Q: What is the target, and where does the binder sit?

A: It is a Pseudomonadota protein containing an antitoxin Xre/MbcA/ParS-like toxin-binding domain. The site combines hydrophobic side chains from several helices with loops that offer exposed backbone for hydrogen bonding.

Q: This is the target sequence: MTSNEDITSLTALVQRMVDESGNPQGFDARAWLDHWLVSAVPALGGRRPLDVLKEPAGLDLLRGVLLNAQSGTFS

And this is the starting design, a 70-residue minibinder: SKTKKIKKVAEKIMKKMGPDNPKVKEIKKLFPPDEDDPPDSEFKAYLLIRAAKDDPELQELVEELRALLA

Computed backbone of the complex, before any changes:
């Protein structure tokens, strides 16, 4: 079950990622997230993040995908 | 347009980093192949600024990208 708490948690993560890199006044993290949730995401095998949130530990998986895109370490 | 300029500079950064660079691969995997929407282009740009932060060869492009996002 997708919950408002899950959406709020993901919005906060996206906002923090932008805050660390740029101007938060120019980016609407919630609007981006709403669009991303229904997009076919290659990191998810083409699944939509909204569908992934229905799975056990789906929130953790999405957080990991976002953090992997942010991580700048050698991998 | 501003979105087109952002996309152009971002492509230059990714090209200089290399298409096989793990950071570039992970960033690209986050977005649908069609990323014409302005919020996607801007979020991708923020991710690239962070990914290129410590590379002195990329700093002029990073500064250009920051100016476009301002």
């Amino acid at each position: 079950m997708t919950s408002n708490e899950d959406i709020t948690s993901l919005t906060a993560l996206v906002q923090r990622m932008v805050d660390e890199s740029g101007n938060p006044q120019g980016f609407d993290a919630r609007a981006w997230l709403d669009h991303w949730l229904v997009s076919a995401v290659p990191a998810l095998g083409g699944r939509r993040p909204l569908d992934v949130l229905k799975e056990p530990a789906g929130l953790d998986l999405l957080r990991g995908v976002l953090l992997n895109a942010q991580s700048g370490t050698f991998s | 347009s501003k979105t087109k300029k952002i996309k152009k500079v971002a492509e230059k950064i990714m090209k200089k980093m290399g298409p096989d660079n793990p950071k570039v691969k992970e960033i690209k995997k986050l977005f649908p192949p069609d990323e014409d929407d302005p919020p996607d282009s801007e979020f991708k740009a923020y991710l690239l600024i962070r990914a290129a932060k410590d590379d002195p060869e990329l700093q002029e492009l990073v500064e250009e990208l920051r100016a476009l996002l301002a």

How do they fit together?

A: The structures and the changes in binding all come from computer prediction, not laboratory measurement. The binder's Phe43, in helix 3, nestles among the target's Val14, Met17, Val18, Phe27 and Trp32. The binder's Leu30, in helix 2, meets the target's Trp36, Val65, Leu66 and Ala69. A binder loop joins these helices and runs past the target's Trp32 and His35.

Q: What does Y46R do in helix 3?

A: Predicted binding is much stronger, and this mutant becomes the current lead. Tyrosine lies against the target's Val18, Ser21 and Phe27, with a backbone hydrogen bond to Ser21. Arginine keeps the packing and instead hydrogen bonds to the backbone of the target's Asn23 and Gln25. The binder's Arg66 also gains a bond to Asn23. Arginine probably suits this spot because its long stem covers hydrophobic surface while its tip donates hydrogen bonds to the loop.

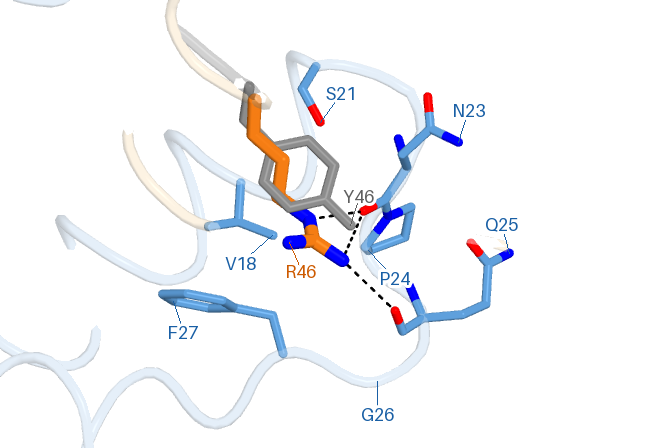
Y46R is shown by the target's Val18, Ser21, Asn23, Gln25 and Phe27, with the old side chain gray, the new one orange and target residues blue. Only one of the repeated predictions is pictured each time, with dashes for its possible hydrogen bonds; the text goes by what most predictions agree on, which may be fewer bonds.

Q: What about P32W, in the binder's connecting loop?

A: The modelled interaction gets weaker, so proline stays. Proline rests on the target's Ser39, whereas tryptophan reaches Ala40, Val41, Pro42 and Gly46. Meanwhile, the binder's Leu30 loses its packing with the target's Trp36, and Phe31 loses the target's Trp32. The bulky ring seems to gain its contacts by unsettling more valuable neighbours.

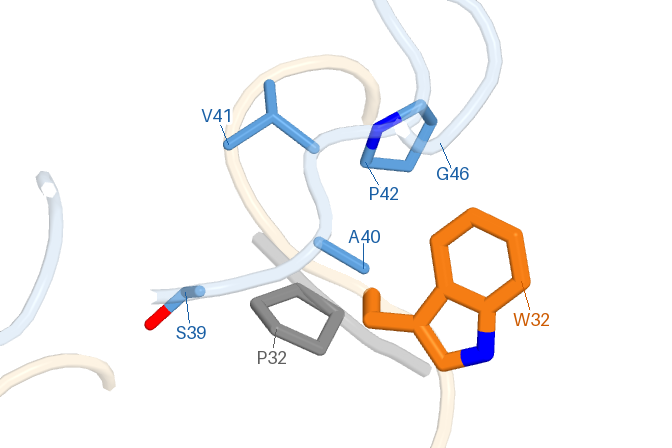
P32W is shown with the target's Ser39, Ala40, Val41, Pro42 and Gly46.

Q: How does K23Q in helix 2 fare?

A: Predicted binding is essentially unchanged, and the mutation is not kept. Lysine only grazes the target's Ser71 and Gly72. Glutamine sits closer and hydrogen bonds to the backbone of Gln70, but at this edge the bond may be worth little more than one to water.

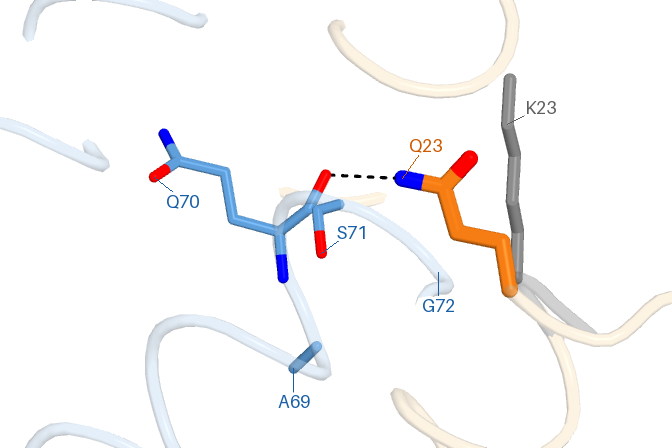
K23Q is shown beside the target's Gln70, Ser71 and Gly72.

Q: And P22N+D40N, in helices 2 and 3?

A: The pair leaves predicted binding about the same and is set aside. At binder position 22, either residue just brushes the target's Gly72. Asp40 hydrogen bonds to the target's Trp32 and His35, while asparagine keeps only the Trp32 bond, and the binder's Asp37 also loses touch with His35. This suggests that these His35 contacts are dispensable.

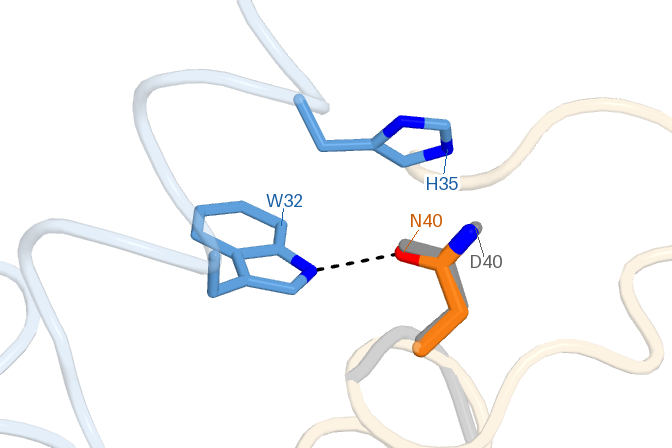
D40N is shown with the target's Trp32 and His35.

Q: What happens with P39L, early in helix 3?

A: Predicted binding is improved, and P39L joins Y46R in the current lead. Proline touches only the target's Trp32, whereas leucine also reaches Phe27 and Ala31. Its longer, branched side chain plausibly buries more of the hydrophobic patch that the binder's Phe43 already uses.

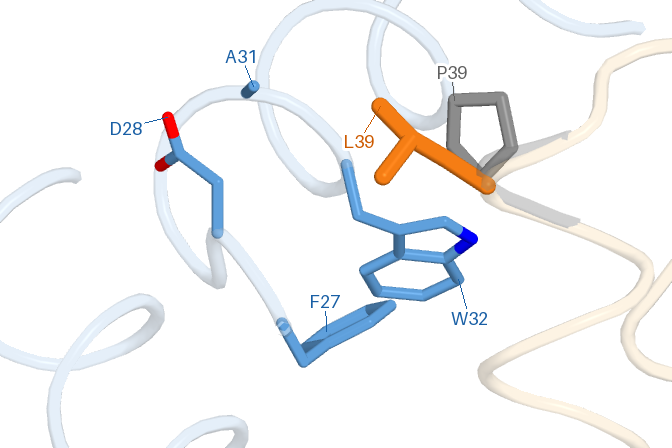
P39L is shown with the target's Phe27, Ala31 and Trp32.

Q: What does K29I do in helix 2?

A: There is no real change in predicted binding, so lysine remains. Both residues touch the target's Ala43 and share a backbone-to-backbone hydrogen bond with it, which needs no particular side chain. Isoleucine adds contact with the target's Pro42, to no evident benefit.

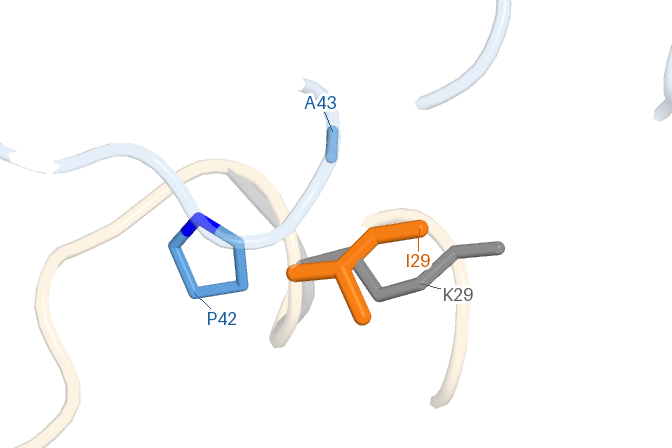
K29I is shown next to the target's Pro42 and Ala43.

Q: And F31E, in the connecting loop?

A: Predicted binding is far weaker, and the mutant is discarded. Phenylalanine lies against the target's Trp32, but glutamate abandons it and only skims Ala40 and Pro42. Hydrogen bonds from the binder's Asp40 to the target's His35 and from Arg50 to the target's Gln70 backbone also disappear. A charged group is a poor substitute for an aromatic ring here, and the wider losses suggest that the ring helps seat the binder.

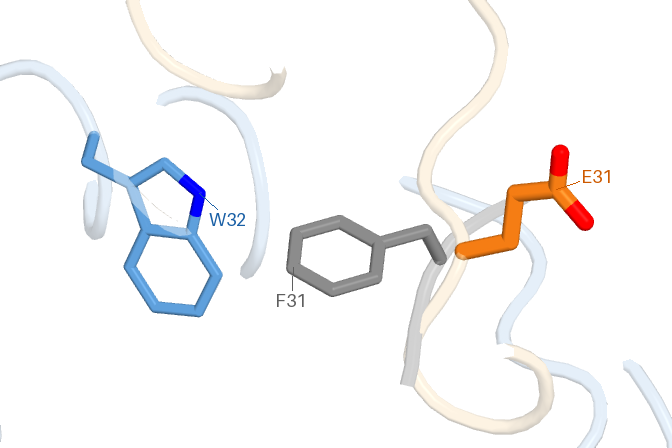
F31E is shown with the target's Trp32.

Q: What if R46Y restores the tyrosine, now with Leu39 present?

A: The modelled interaction gets weaker, so arginine stays. Tyrosine covers the target's Val18, Ser21 and Phe27, adds Pro24 and regains the backbone bond to Ser21. However, the bonds to the Asn23 and Gln25 backbone vanish, and the binder's Arg66 lets go of Asn23. Again, bonding to this loop appears to matter more than extra packing.

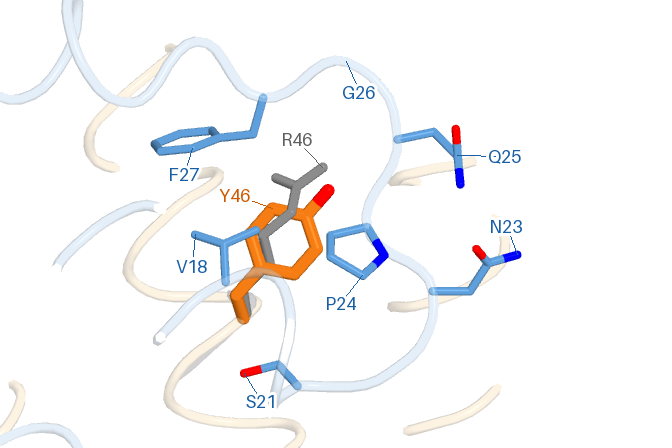
R46Y is shown with the target's Val18, Ser21, Asn23, Pro24, Gln25 and Phe27.

Q: How about K23Y in helix 2?

A: Predicted binding hardly moves, and the current lead stands. Tyrosine settles against the target's Ser71 and Gly72, where lysine makes only a glancing contact with Gly72, while the binder's Leu39 loses the target's Phe27. As with glutamine, closer contact at this edge brings no net gain.

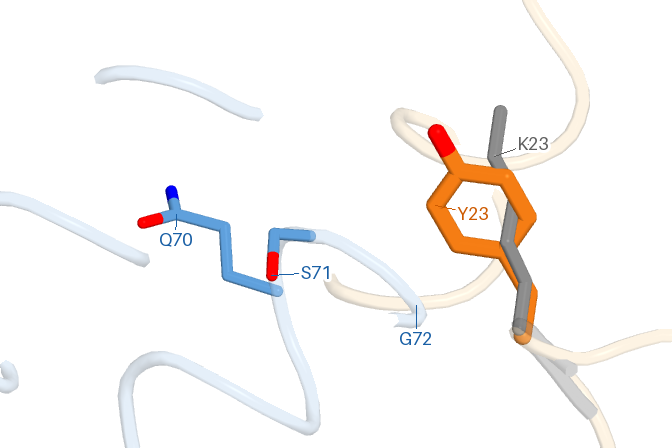
K23Y is shown beside the target's Gln70, Ser71 and Gly72.

Q: What comes of K29F+L39T?

A: Predicted binding is reduced, and neither mutation is kept. Like isoleucine, the binder's Phe29 retains the bond to the target's Ala43 and adds Pro42. Thr39 touches only the target's Trp32, giving up leucine's contacts with Phe27 and Ala31. The smaller, more polar threonine is the likelier cause, though the pair cannot be separated.

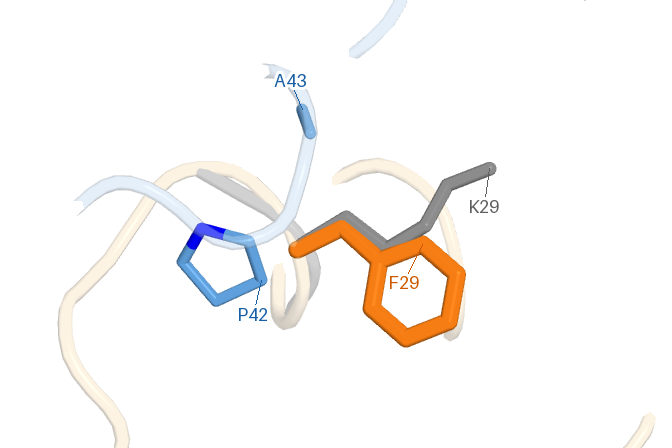
K29F is shown next to the target's Pro42 and Ala43.

Q: And E26N+L39W, in helices 2 and 3?

A: This mutant has weaker predicted binding and is dropped. The binder's Glu26 touches the target's Asn68 and Gly72, while asparagine loses Gly72 but hydrogen bonds to the backbone of Asn68 and Thr73. Trp39 keeps leucine's partners and adds the target's Asp28, and the binder's Arg50 loses its bond to Gln70. Tryptophan may be too bulky, but the contacts do not settle which mutation is responsible.

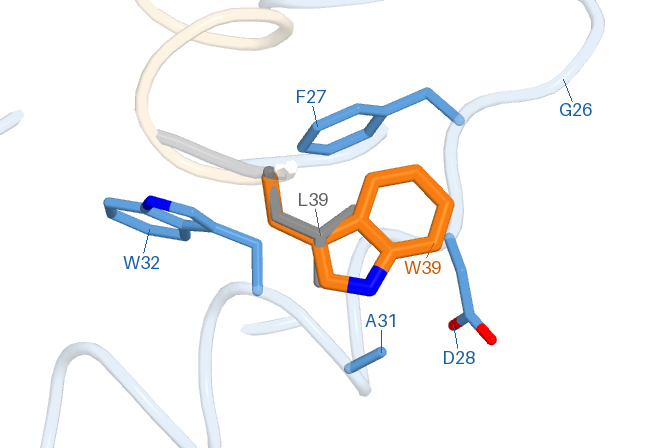
L39W is shown with the target's Phe27, Asp28, Ala31 and Trp32.

Q: What does P22I do in helix 2?

A: Predicted binding is about the same, so proline is retained. Its faint contact with the target's Gly72 disappears, and isoleucine finds no lasting partner. The binder's Arg50 again loses its bond to the target's Gln70 backbone, so that bond alone probably contributes little.

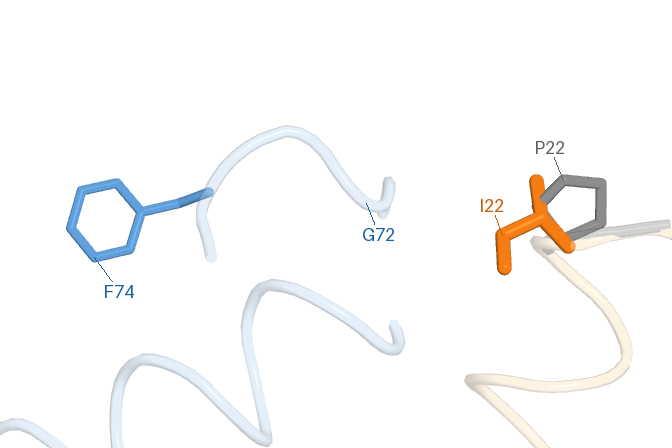
P22I is shown near the target's Gly72 and Phe74.

Q: How does D40S+R50F, both in helix 3, turn out?

A: The modelled interaction gets stronger, and both mutations enter the current lead. The binder's Ser40 keeps the hydrogen bond to the target's Trp32 but not to His35. Phe50 lies against the target's Glu20 and Gln70, as arginine does, without the salt bridge to Glu20 or the bond to the Gln70 backbone. An exposed salt bridge can be worth little, and a ring may cover the nonpolar stems of those side chains better. Neither mutation appears alone, so the credit belongs to the pair.

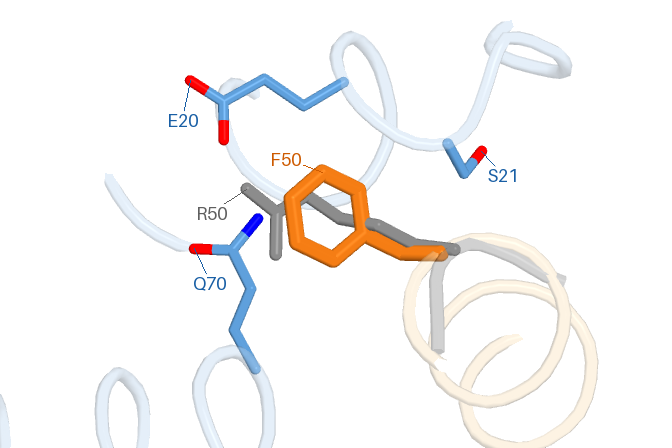
R50F is shown with the target's Glu20, Ser21 and Gln70.

Q: What about E35S+R66Y, in the connecting loop and helix 4?

A: Predicted binding is weaker, and the pair is not adopted. Serine loses the hydrogen bond that the binder's Glu35 makes to the target's His35. Tyr66 touches the target's Gly22 and Asn23 and bonds to the Gly22 backbone, replacing arginine's bonds to the Ser21 backbone and Asn23. The binder's Leu30 also loses the target's Val65, although Leu47 gains Ala69 and Gln70. Thinner hydrogen bonding may explain the result, but either mutation could be responsible.

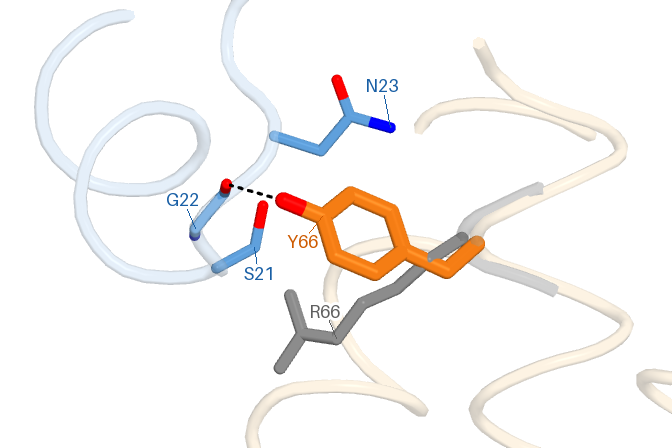
R66Y is shown with the target's Ser21, Gly22 and Asn23.

Q: And K29V in helix 2?

A: Predicted binding is effectively unchanged, and lysine stays. Valine keeps the same contact and backbone hydrogen bond with the target's Ala43, which fits a position that works mainly through its backbone.

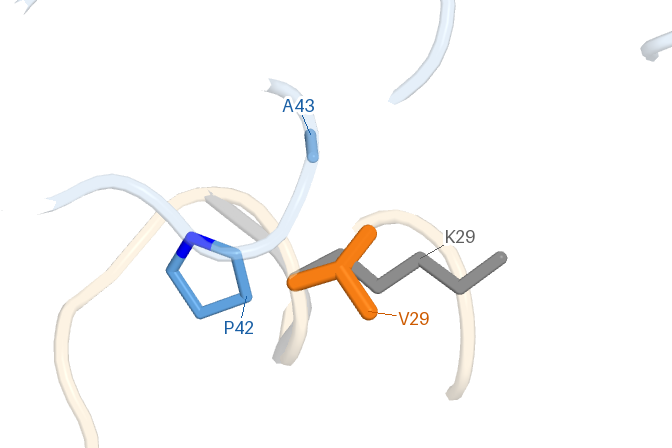
K29V is shown next to the target's Pro42 and Ala43.

Q: What happens with K29V+R46T?

A: Predicted binding is reduced, so the current lead holds. Val29 behaves as before, and since K29V alone is neutral, R46T is the probable cause. Threonine touches the target's Pro24 and makes a backbone bond to Ser21, but loses arginine's packing with Val18 and Phe27 and its bonds to Asn23 and Gln25. As with tyrosine, the binder's Arg66 releases Asn23, suggesting that the two arginines work together.

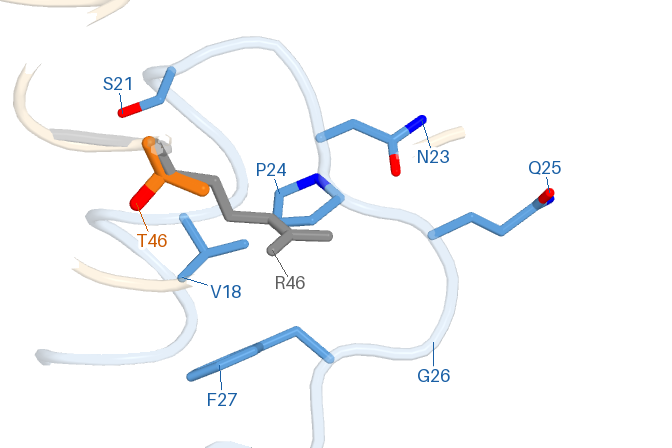
R46T is shown with the target's Val18, Ser21, Asn23, Pro24, Gln25 and Phe27.

Q: What does L47S do in helix 3?

A: The modelled interaction gets much weaker, and leucine stays. It touches the target's Met17, Ala69 and Gln70 only lightly, and serine makes no steady contact. The binder's Glu26 also loses the target's Gly72. These small losses do not explain so large an effect. Leucine may support the binder's own fold, and serine is also less favorable in a helix.

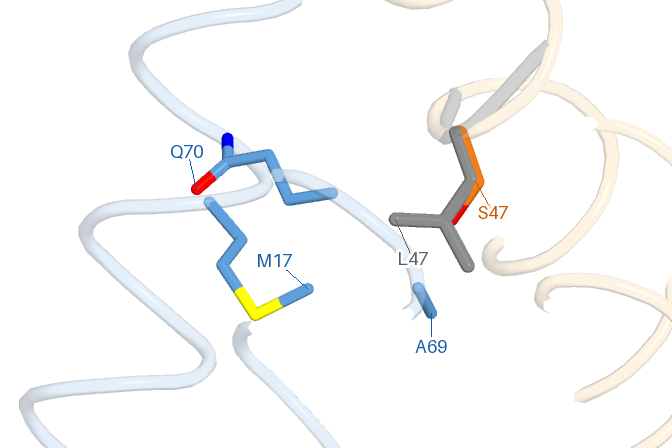
L47S is shown with the target's Met17, Ala69 and Gln70.

Q: Which design is best overall?

A: It carries P39L+D40S+Y46R+R50F. Its predicted binding is much stronger than the starting design's, and its interface is modelled with confidence.

Its sequence is: SKTKKIKKVAEKIMKKMGPDNPKVKEIKKLFPPDEDDPLSSEFKARLLIFAAKDDPELQELVEELRALLA

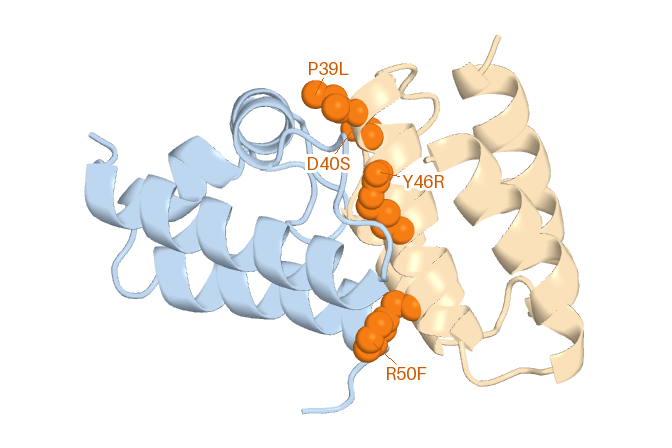
The whole final complex is shown with the target pale blue, the binder pale orange and the side chains that differ from the start as orange spheres.

Q: What does this target want from a binder?

A: The predictions favor hydrophobic coverage around the target's Phe27 and Trp32, using aromatic Phe31 and a medium-sized aliphatic residue, Leu39. The binder's Phe43 and Leu30 look like anchors too, though neither is varied. For the target's loop from Ser21 to Gln25, the predictions favor long hydrogen-bond donors, clearly Arg46 and probably Arg66. They also favor Ser40 together with Phe50, and keeping Leu47 despite its light contact.

Binder positions 22, 23 and 29 tolerate change but offer no predicted gain. The changes to avoid are a negative charge at 31, a bulky ring at 32, tyrosine or threonine at 46 and a small polar residue at 47. Threonine and tryptophan at 39 are also suspect, though each appears only in a pair.